User: How does this antibody Fv sit on its target, an Lrp/AsnC family transcriptional regulator from the TACK group?

Target: MVVKAYILVTLTPGSERKVCRKIAENEEVVEVSELYGEYDALLQVRVSNLRELDTFITDKIRSLPDVYLTSTMIVAKQYKGDR

Starting design: VH: EVQLVQSGAEVKKPGASVKVSCKASGYSFTNNPMYWVRQAPGQGLEWIGEIYPGDGETNFNEKFKSRATLTVDTSTSTAYLELSSLRSEDTAVYYCARGKSGAYWGQGTLVTVSS VL: DIQMTQSPSSLSASVGDRVTITCKASQNVYSNLAWFQQKPGKAPKGLIRSARKLQSGVPSRFSGSGSGTDFTLTISSLQPEDFATYYCQQDLGFTWTFGQGTKVEIK

Co-folded model of the target and the binder:
Amino acid sequence: MVVKAYILVTLTPGSERKVCRKIAENEEVVEVSELYGEYDALLQVRVSNLRELDTFITDKIRSLPDVYLTSTMIVAKQYKGDR
Amino acid sequence: EVQLVQSGAEVKKPGASVKVSCKASGYSFTNNPMYWVRQAPGQGLEWIGEIYPGDGETNFNEKFKSRATLTVDTSTSTAYLELSSLRSEDTAVYYCARGKSGAYWGQGTLVTVSS
Amino acid sequence: DIQMTQSPSSLSASVGDRVTITCKASQNVYSNLAWFQQKPGKAPKGLIRSARKLQSGVPSRFSGSGSGTDFTLTISSLQPEDFATYYCQQDLGFTWTFGQGTKVEIK
């Protein structure tokens, strides 16, 4: 079973490129997008279960000093996602 | 398959520079960082730094920052480590490594610094 | 800098033995811990990533545990090909630090 999630993050100004590249090195990360607006990046992640999701956020995302806020949205159902 | 093939052994005098190459194949060279590690004879592993081939950005172990240069040639998928002002204690096997937690390593390049 | 200290520095064991190697970080590295195996004259080989996750092609007799500052590599039943030096490595953030290594020798 696969858990899919989107994580919005805020970052230290000027650290976006460096931090997004580091986050993208993780196998759990499908995609990292830098954003304009309230949040600085959107992470698309896939993990095996909710415990793995929590561990990933804590250990691989929040552990980075330039990451301040994280907002996690777990995918309930996808439409048109298999195209 | 992922392959990292390094240049051959070098013998250098103190004060010289050395440039070690690492040719990558089997993966997207520009989308994956390349890491450099060394190992002195009979000693453990020491991280030198990393480079992102897509834009050339680097992170270094503070110990090497003033003497090490990491570069890439994306047209040949080759990474380079240059170490200047060599001393006898720089005698070591130098490795390139790629991928998830250093899953793929080159064969190593012995650099010997002797007077 | 984050220091990584392995115990023991070396050990002697027989084929079939259960071997345990520990690694201690000077500060919290969460699960950002890898284990490597190195045989004489060869490049290191990755065994474990993220403290507990087995690398592809690594036999199931290898396992990792721990988080934070205290980590363990276990070989459940030592085989002849497992005599080697083992290194832990932290990869928290933008730096790597290796432990000093643990040599596993034939008894």
């Amino acid at each position: 079973m696969v858990v899919k999630a989107y994580i919005l993050v805020t970052l230290t100004p000027g650290s976006e490129r460096k931090v997004c590249r580091k986050i993208a090195e993780n196998e759990e990360v499908v995609e990292v997008s830098e954003l304009y607006g309230e949040y600085d990046a959107l992470l698309q992640v896939r993990v095996s279960n909710l415990r793995e999701l929590d561990t990933f956020i804590t250990d691989k995302i929040r552990s980075l000093p330039d990451v301040y806020l994280t907002s996690t949205m777990i995918v309930a159902k996808q439409y048109k996602g298999d195209r | 398959e992922v392959q990292l093939v390094q240049s051959g052994a070098e013998v250098k005098k103190p004060g010289a520079s050395v440039k070690v190459s690492c040719k990558a194949s089997g993966y997207s060279f520009t989308n994956n960082p390349m890491y450099w590690v060394r190992q002195a004879p009979g000693q453990g592993l020491e991280w030198i730094g990393e480079i992102y081939p897509g834009d050339g950005e680097t992170n270094f172990n503070e110990k090497f920052k003033s003497r090490a240069t990491l570069t890439v040639d994306t047209s040949t998928s080759t990474a380079y480590l240059e170490l200047s002002s060599l001393r006898s204690e720089d005698t070591a096997v130098y490795y390139c490594a790629r991928g998830k937690s250093g899953a793929y390593w080159g064969q190593g390049t012995l650099v010997t610094v002797s007077s | 800098d984050i220091q990584m200290t392995q115990s023991p520095s070396s050990l002697s064991a027989s084929v079939g033995d259960r071997v345990t190697i520990t690694c201690k970080a000077s500060q919290n590295v969460y699960s950002n811990l890898a284990w490597f195996q190195q045989k004489p004259g060869k490049a290191p080989k990755g065994l474990i990533r993220s403290a507990r996750k087995l690398q592809s092609g690594v036999p199931s007799r290898f396992s990792g545990s721990g988080s934070g500052t205290d980590f363990t590599l276990t070989i459940s039943s030592l085989q002849p090909e497992d005599f080697a030096t083992y290194y832990c490595q932290q990869d928290l953030g933008f730096t790597w630090t290796f432990g000093q290594g643990t040599k596993v020798e034939i008894k």

Reply: All structures and outcomes here are computed, and none comes from an assay. Binder residues carry H: (heavy) or L: (light), target residues have no prefix, and numbering is sequential along each chain.

H:Asp55, H:Glu57 and H:Glu50 form salt bridges to a helical patch of Arg17, Arg21 and Lys22, where H:Tyr52 and L:Phe94 also pack. CDR-L1 covers Asp59, Lys60 and Ser63, while L:Arg49 and L:Lys53 meet the acidic Glu27, Glu28 and Glu52.

User: The first step is L:Y30L/L:L92T. L:Tyr30 rests on Asp59 and Ser63, and L:Leu92 grazes Ser63. Is affinity gained or lost?

Reply: Predicted affinity is lost, so the start remains the running best. L:Leu30 reaches only Asp59, and L:Thr92 makes no lasting contact. Uncovering Ser63 may be the cost.

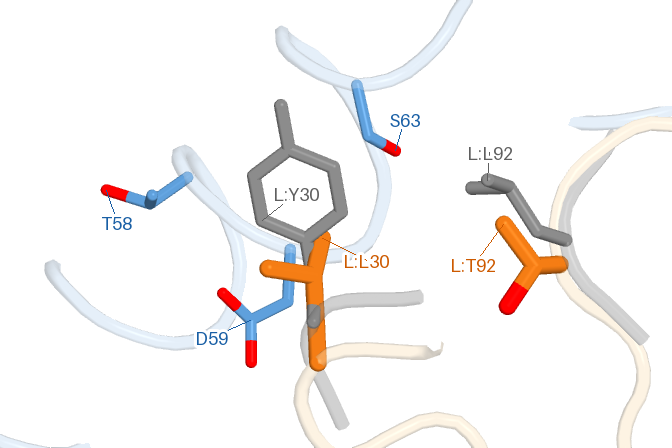
L:Y30L/L:L92T near Thr58, Asp59 and Ser63, with old side chains gray, new ones orange and target residues blue. Each close-up shows one of several predicted models, with close polar atoms joined by dashes; only those that persist from model to model count as bonds in the text.

User: H:Glu57 pairs with Arg21, and L:Arg49 with Glu27. Does H:E57Q/L:R49K hold the target more firmly?

Reply: No, about as firmly in the prediction, and it is not kept. L:Lys49 preserves the salt bridge. H:Gln57 lies against Arg17, Lys18 and Arg21 and hydrogen-bonds to the Lys18 backbone, perhaps offsetting its lost charge.

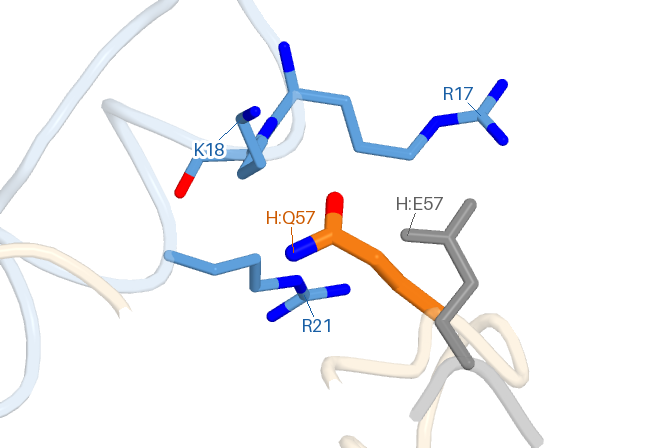
H:E57Q beside Arg17, Lys18 and Arg21.

User: H:Tyr35 hydrogen-bonds to Glu25, and L:Ser31 to Asp59. True or false: H:Y35P/L:S31L costs binding.

Reply: True, predicted binding falls sharply. H:Pro35 loses touch with the target, and L:Leu31 merely leans on Asp59. Neither side chain can donate a hydrogen bond to these acids, a likely reason.

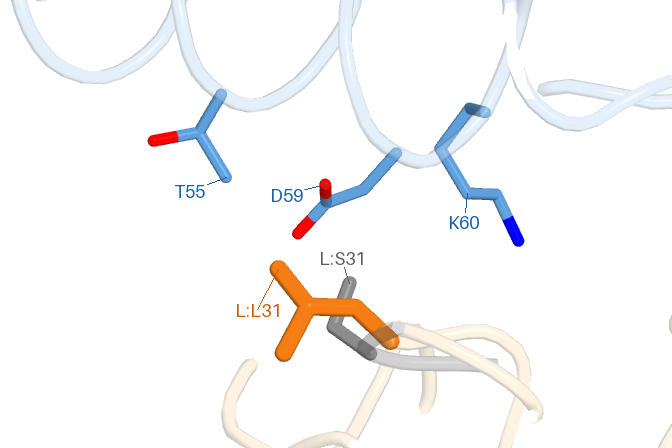
L:S31L beside Thr55, Asp59 and Lys60.

User: H:Pro33 touches Glu25, H:Lys100 touches Glu27, and L:Ser31 bonds to Asp59. Which way would H:P33D/H:K100E/L:S31N move binding?

Reply: Probably nowhere; the prediction stays flat. L:Asn31 bonds to Asp59 and Lys60, but H:Asp33 brings negative charge near Glu25, which H:Glu100 skims. These effects may cancel.

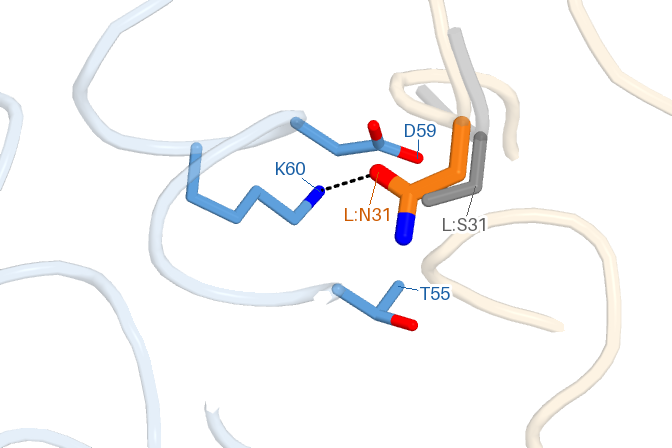
L:S31N with Thr55, Asp59 and Lys60.

User: Starting from those same contacts, does H:P33Y/H:K100T/L:S31T gain or lose affinity?

Reply: It gains predicted affinity and becomes the running best. H:Tyr33 spreads across Arg21, Lys22 and Glu25, H:Thr100 meets Glu25, and L:Thr31 both bonds to and packs against Asp59. Elsewhere, H:Asn59 bonds to Lys18. A broad ring plausibly suits the helix's long side chains, though the swaps share the credit.

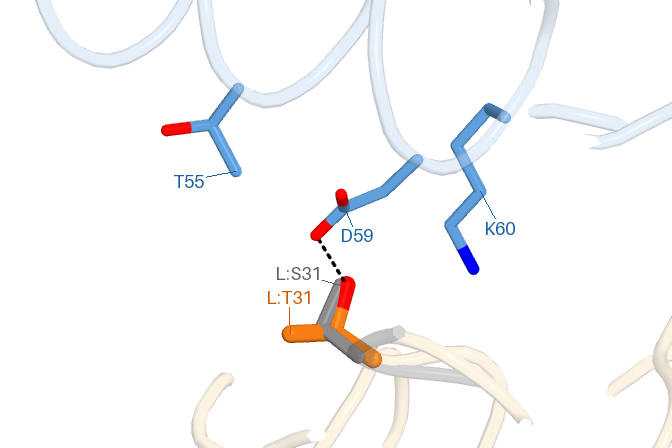
L:S31T near Thr55, Asp59 and Lys60.

User: H:Glu50 pairs with Lys22, and L:Arg49 now with Glu27 and Glu28. Is the hold firmer with H:E50P/L:R49T?

Reply: No, it is modelled as about equally firm, so the running best stands. Neither new residue keeps a stable contact, but L:Lys53 picks up Glu27, possibly compensating.

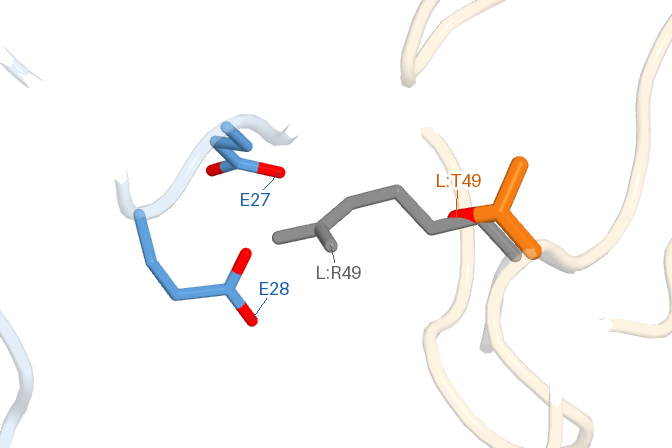
L:R49T beside Glu27 and Glu28.

User: True or false: H:Y33R/H:E50W/L:Y30P sacrifices binding. H:Tyr33 spans Arg21, Lys22 and Glu25, H:Glu50 pairs with Lys22, and L:Tyr30 covers Asp59 and Ser63.

Reply: True, computed binding drops. H:Arg33 bonds to Glu25 and the Lys18 backbone, H:Trp50 finds no partner, and L:Pro30 misses Ser63. The new polar bonds apparently cannot replace what is removed.

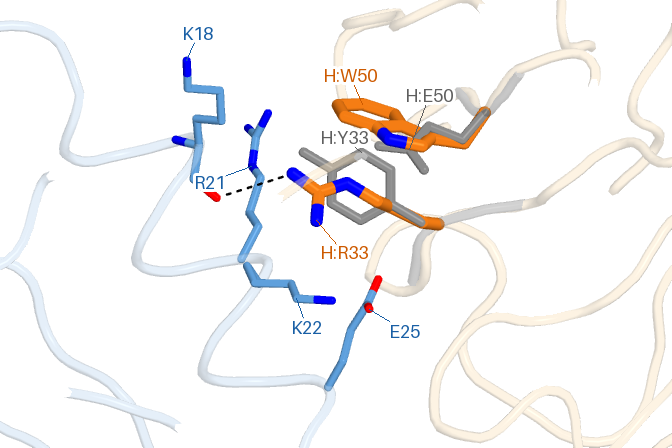
H:Y33R/H:E50W with Lys18, Arg21, Lys22 and Glu25.

User: H:Thr100 meets Glu25, L:Asn32 bonds to Lys60 and the Asp59 backbone, and L:Leu92 grazes Ser63. Where would H:T100H/L:N32I/L:L92H take binding?

Reply: Downward, the prediction suggests. L:His92 bonds to the Ser63 backbone, but H:His100 only brushes Glu25 and Glu27. Nonpolar L:Ile32 touches Lys60 without the asparagine's hydrogen bonds, which may contribute.

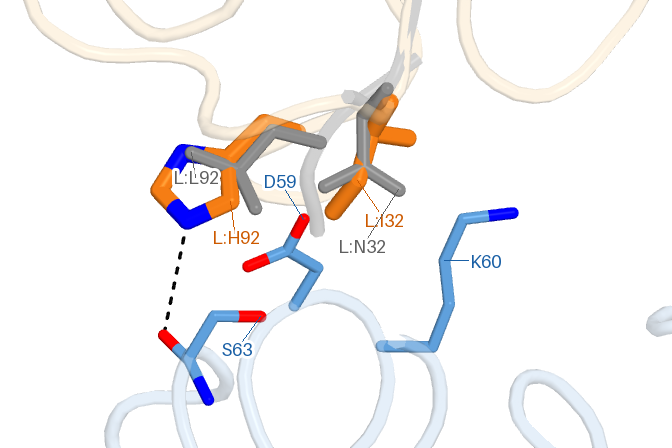
L:N32I/L:L92H near Asp59, Lys60 and Ser63.

User: H:Tyr52 lies on Arg21, and H:Asp55 pairs with Arg17 and Arg21. Does H:Y52H/H:D55S raise or lower affinity?

Reply: It lowers predicted affinity. H:His52 still contacts Arg21, but H:Ser55 hardly reaches it. Removing an acid from this basic patch is a plausible cause.

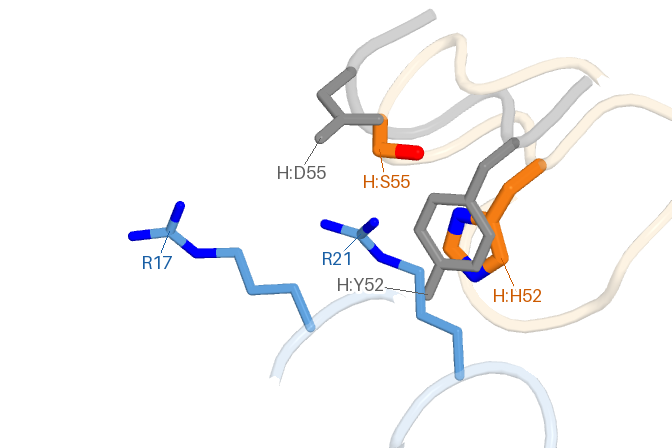
H:Y52H/H:D55S beside Arg17 and Arg21.

User: Does H:Y33G/L:Y30T/L:F94L tighten the hold? The tyrosines cover the Arg21 and Asp59 patches respectively, and L:Phe94 contacts Lys18, Val19 and Lys22.

Reply: No, the modelled hold is far weaker. H:Gly33 scarcely meets Glu25, L:Thr30 bonds to the Asp59 backbone but leaves Ser63, and L:Leu94 leaves Val19. Shedding so much aromatic surface probably loosens the fit.

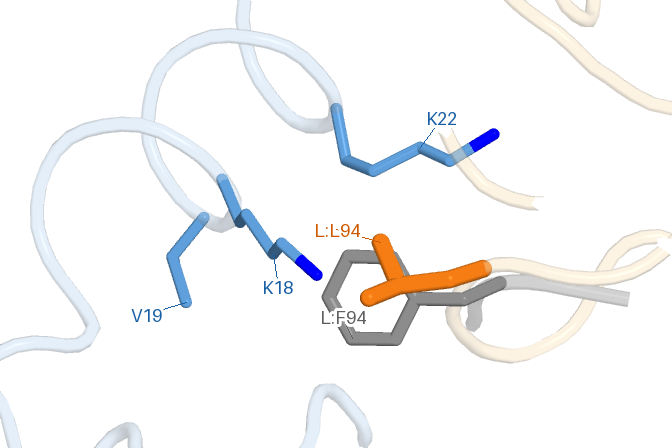
L:F94L with Lys18, Val19 and Lys22.

User: L:Ser50 bonds to Lys60, and L:Leu92 brushes Ser63. True or false: L:S50N/L:L92F costs binding.

Reply: False; predicted binding is retained, though the swaps are not carried forward. L:Asn50 adds a bond to Glu28, and L:Phe92 settles on Ser63. The contacts don't explain the lack of gain.

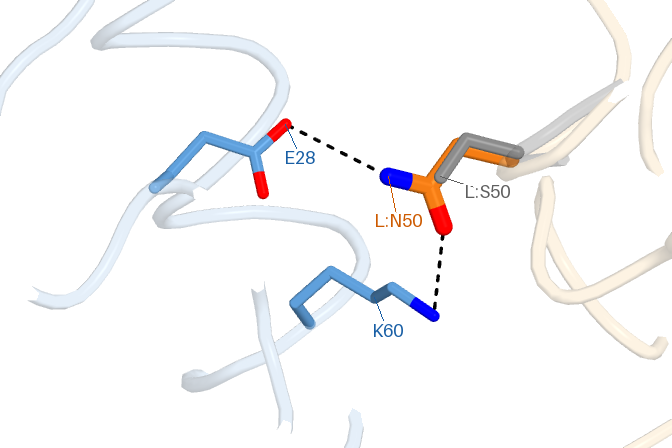
L:S50N beside Glu28 and Lys60.

User: Suppose H:Y33L/L:Y30S replaces the rings over the Arg21 and Asp59 patches. Which way does binding go?

Reply: Downward, as computed. H:Leu33 keeps Arg21 and Glu25 but not Lys22, and L:Ser30 keeps only Asp59. The smaller side chains seem to lack reach.

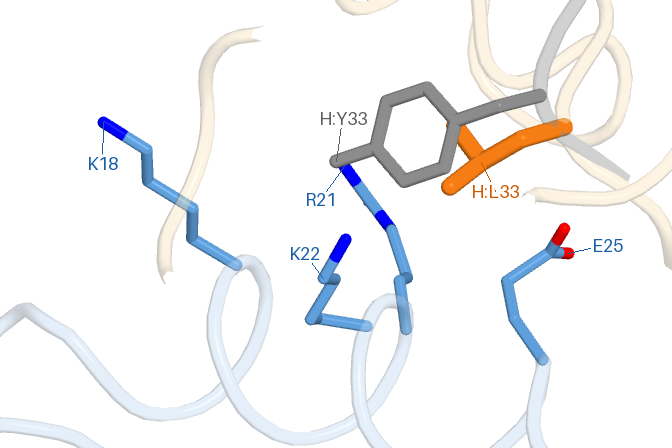
H:Y33L near Lys18, Arg21, Lys22 and Glu25.

User: H:Asp55 pairs with Arg17 and Arg21, and L:Phe94 covers Lys18, Val19 and Lys22. Does H:D55E/L:F94I gain or lose affinity?

Reply: It is predicted to lose affinity. H:Glu55 preserves the salt bridges, whereas L:Ile94 touches only Lys18, pointing tentatively to the missing ring.

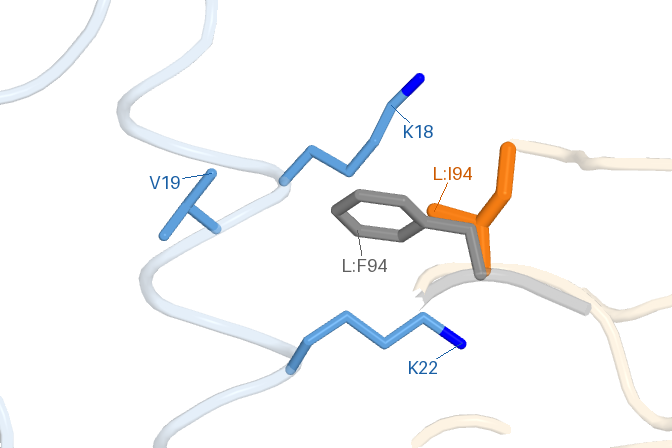
L:F94I beside Lys18, Val19 and Lys22.

User: H:Tyr33 spans Arg21, Lys22 and Glu25, and H:Tyr35 now bonds to Lys22 and Glu25. Does H:Y33F/H:Y35N bind more firmly?

Reply: No, less firmly in the prediction. H:Phe33 maintains the packing while H:Asn35 falls out of contact, so the lost H:Tyr35 bonds are the likelier cause.

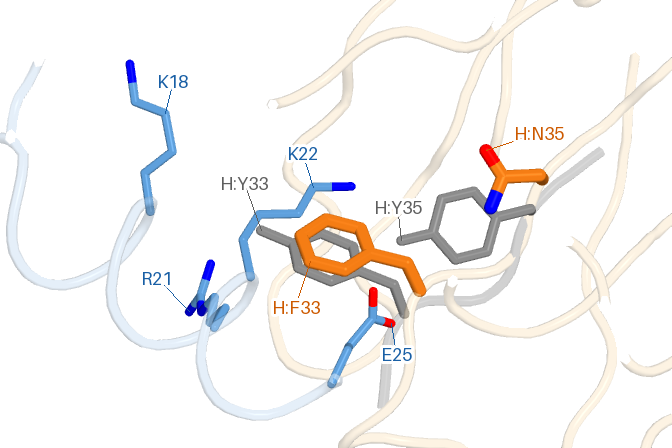
H:Y33F/H:Y35N with Lys18, Arg21, Lys22 and Glu25.

User: H:Tyr52 rests on Arg21, and L:Tyr30 on Asp59 and Ser63. True or false: H:Y52S/L:Y30H weakens binding.

Reply: True, and the predicted loss is large. L:His30 keeps the same partners, but H:Ser52 barely reaches Arg21, and H:Glu57 loses its salt bridge there. The H:Tyr52 ring may help position that arginine.

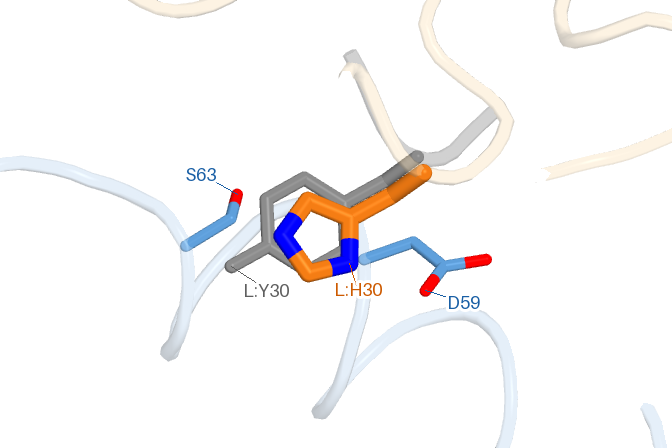
L:Y30H beside Asp59 and Ser63.

User: Neither H:Asn32 nor L:Asp91 has a lasting target contact. Where would H:N32R/L:D91N move binding?

Reply: Upward, by prediction, making this the running best. H:Arg32 only grazes Glu25, and L:Asn91 still has no stable partner, so contacts don't explain it. A more positive charge near Glu25 might help.

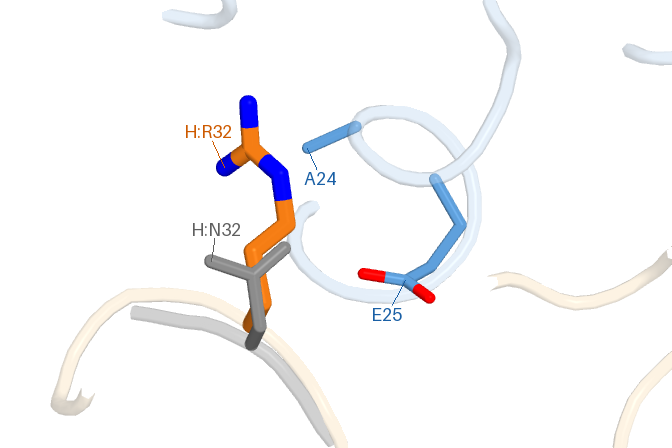
H:N32R near Ala24 and Glu25.

User: H:Tyr52 still covers Arg21, and L:Tyr30 covers Asp59 and Ser63. Is affinity gained or lost with H:Y52D/L:Y30R?

Reply: Much predicted affinity is lost. L:Arg30 retains the contacts, and H:Asp52 pairs with Arg17 and Arg21, but H:Asp55 and H:Glu57 lose their bridges to Arg21. The added acid may simply compete with its neighbours, while the ring's support is gone.

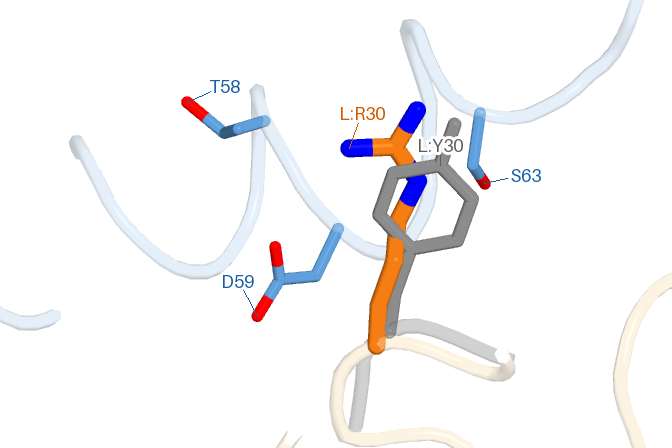
L:Y30R with Thr58, Asp59 and Ser63.

User: Which design is best overall?

Reply: The one carrying H:N32R/H:P33Y/H:K100T/L:S31T/L:D91N. It is predicted to bind far better than the start, with a confidently modelled interface.

Final design: VH: EVQLVQSGAEVKKPGASVKVSCKASGYSFTNRYMYWVRQAPGQGLEWIGEIYPGDGETNFNEKFKSRATLTVDTSTSTAYLELSSLRSEDTAVYYCARGTSGAYWGQGTLVTVSS VL: DIQMTQSPSSLSASVGDRVTITCKASQNVYTNLAWFQQKPGKAPKGLIRSARKLQSGVPSRFSGSGSGTDFTLTISSLQPEDFATYYCQQNLGFTWTFGQGTKVEIK

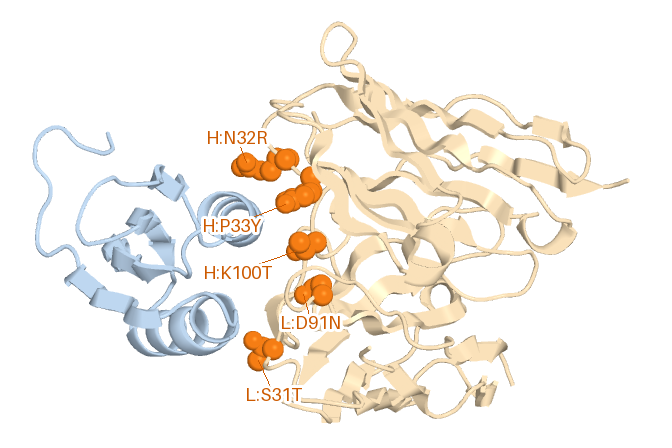
The whole final complex, with the target pale blue, the binder pale orange and side chains that differ from the start as orange spheres.

User: What does this target want from a binder?

Reply: The predictions favor aromatic rings against its long charged side chains: H:Tyr33, H:Tyr52 and L:Phe94 along the helix from Lys18 to Glu25, and L:Tyr30 over Asp59 and Ser63. They also favor an acid at H:55 facing Arg21, and hydrogen bonding from H:Tyr35 to Lys22 and Glu25 and from L:Thr31 and L:Asn32 to the Asp59 and Lys60 patch. H:Thr100, H:Arg32 and L:Asn91 belong to the favored combinations, while H:50, H:57, L:49 and L:50 tolerate some change.

Because the swaps come in groups, each preference is an inference. On that basis, avoid shrinking the rings, removing the hydrogen bonds at H:35, L:31 and L:32, or trading a well-packed tyrosine for a charged residue just to add a salt bridge.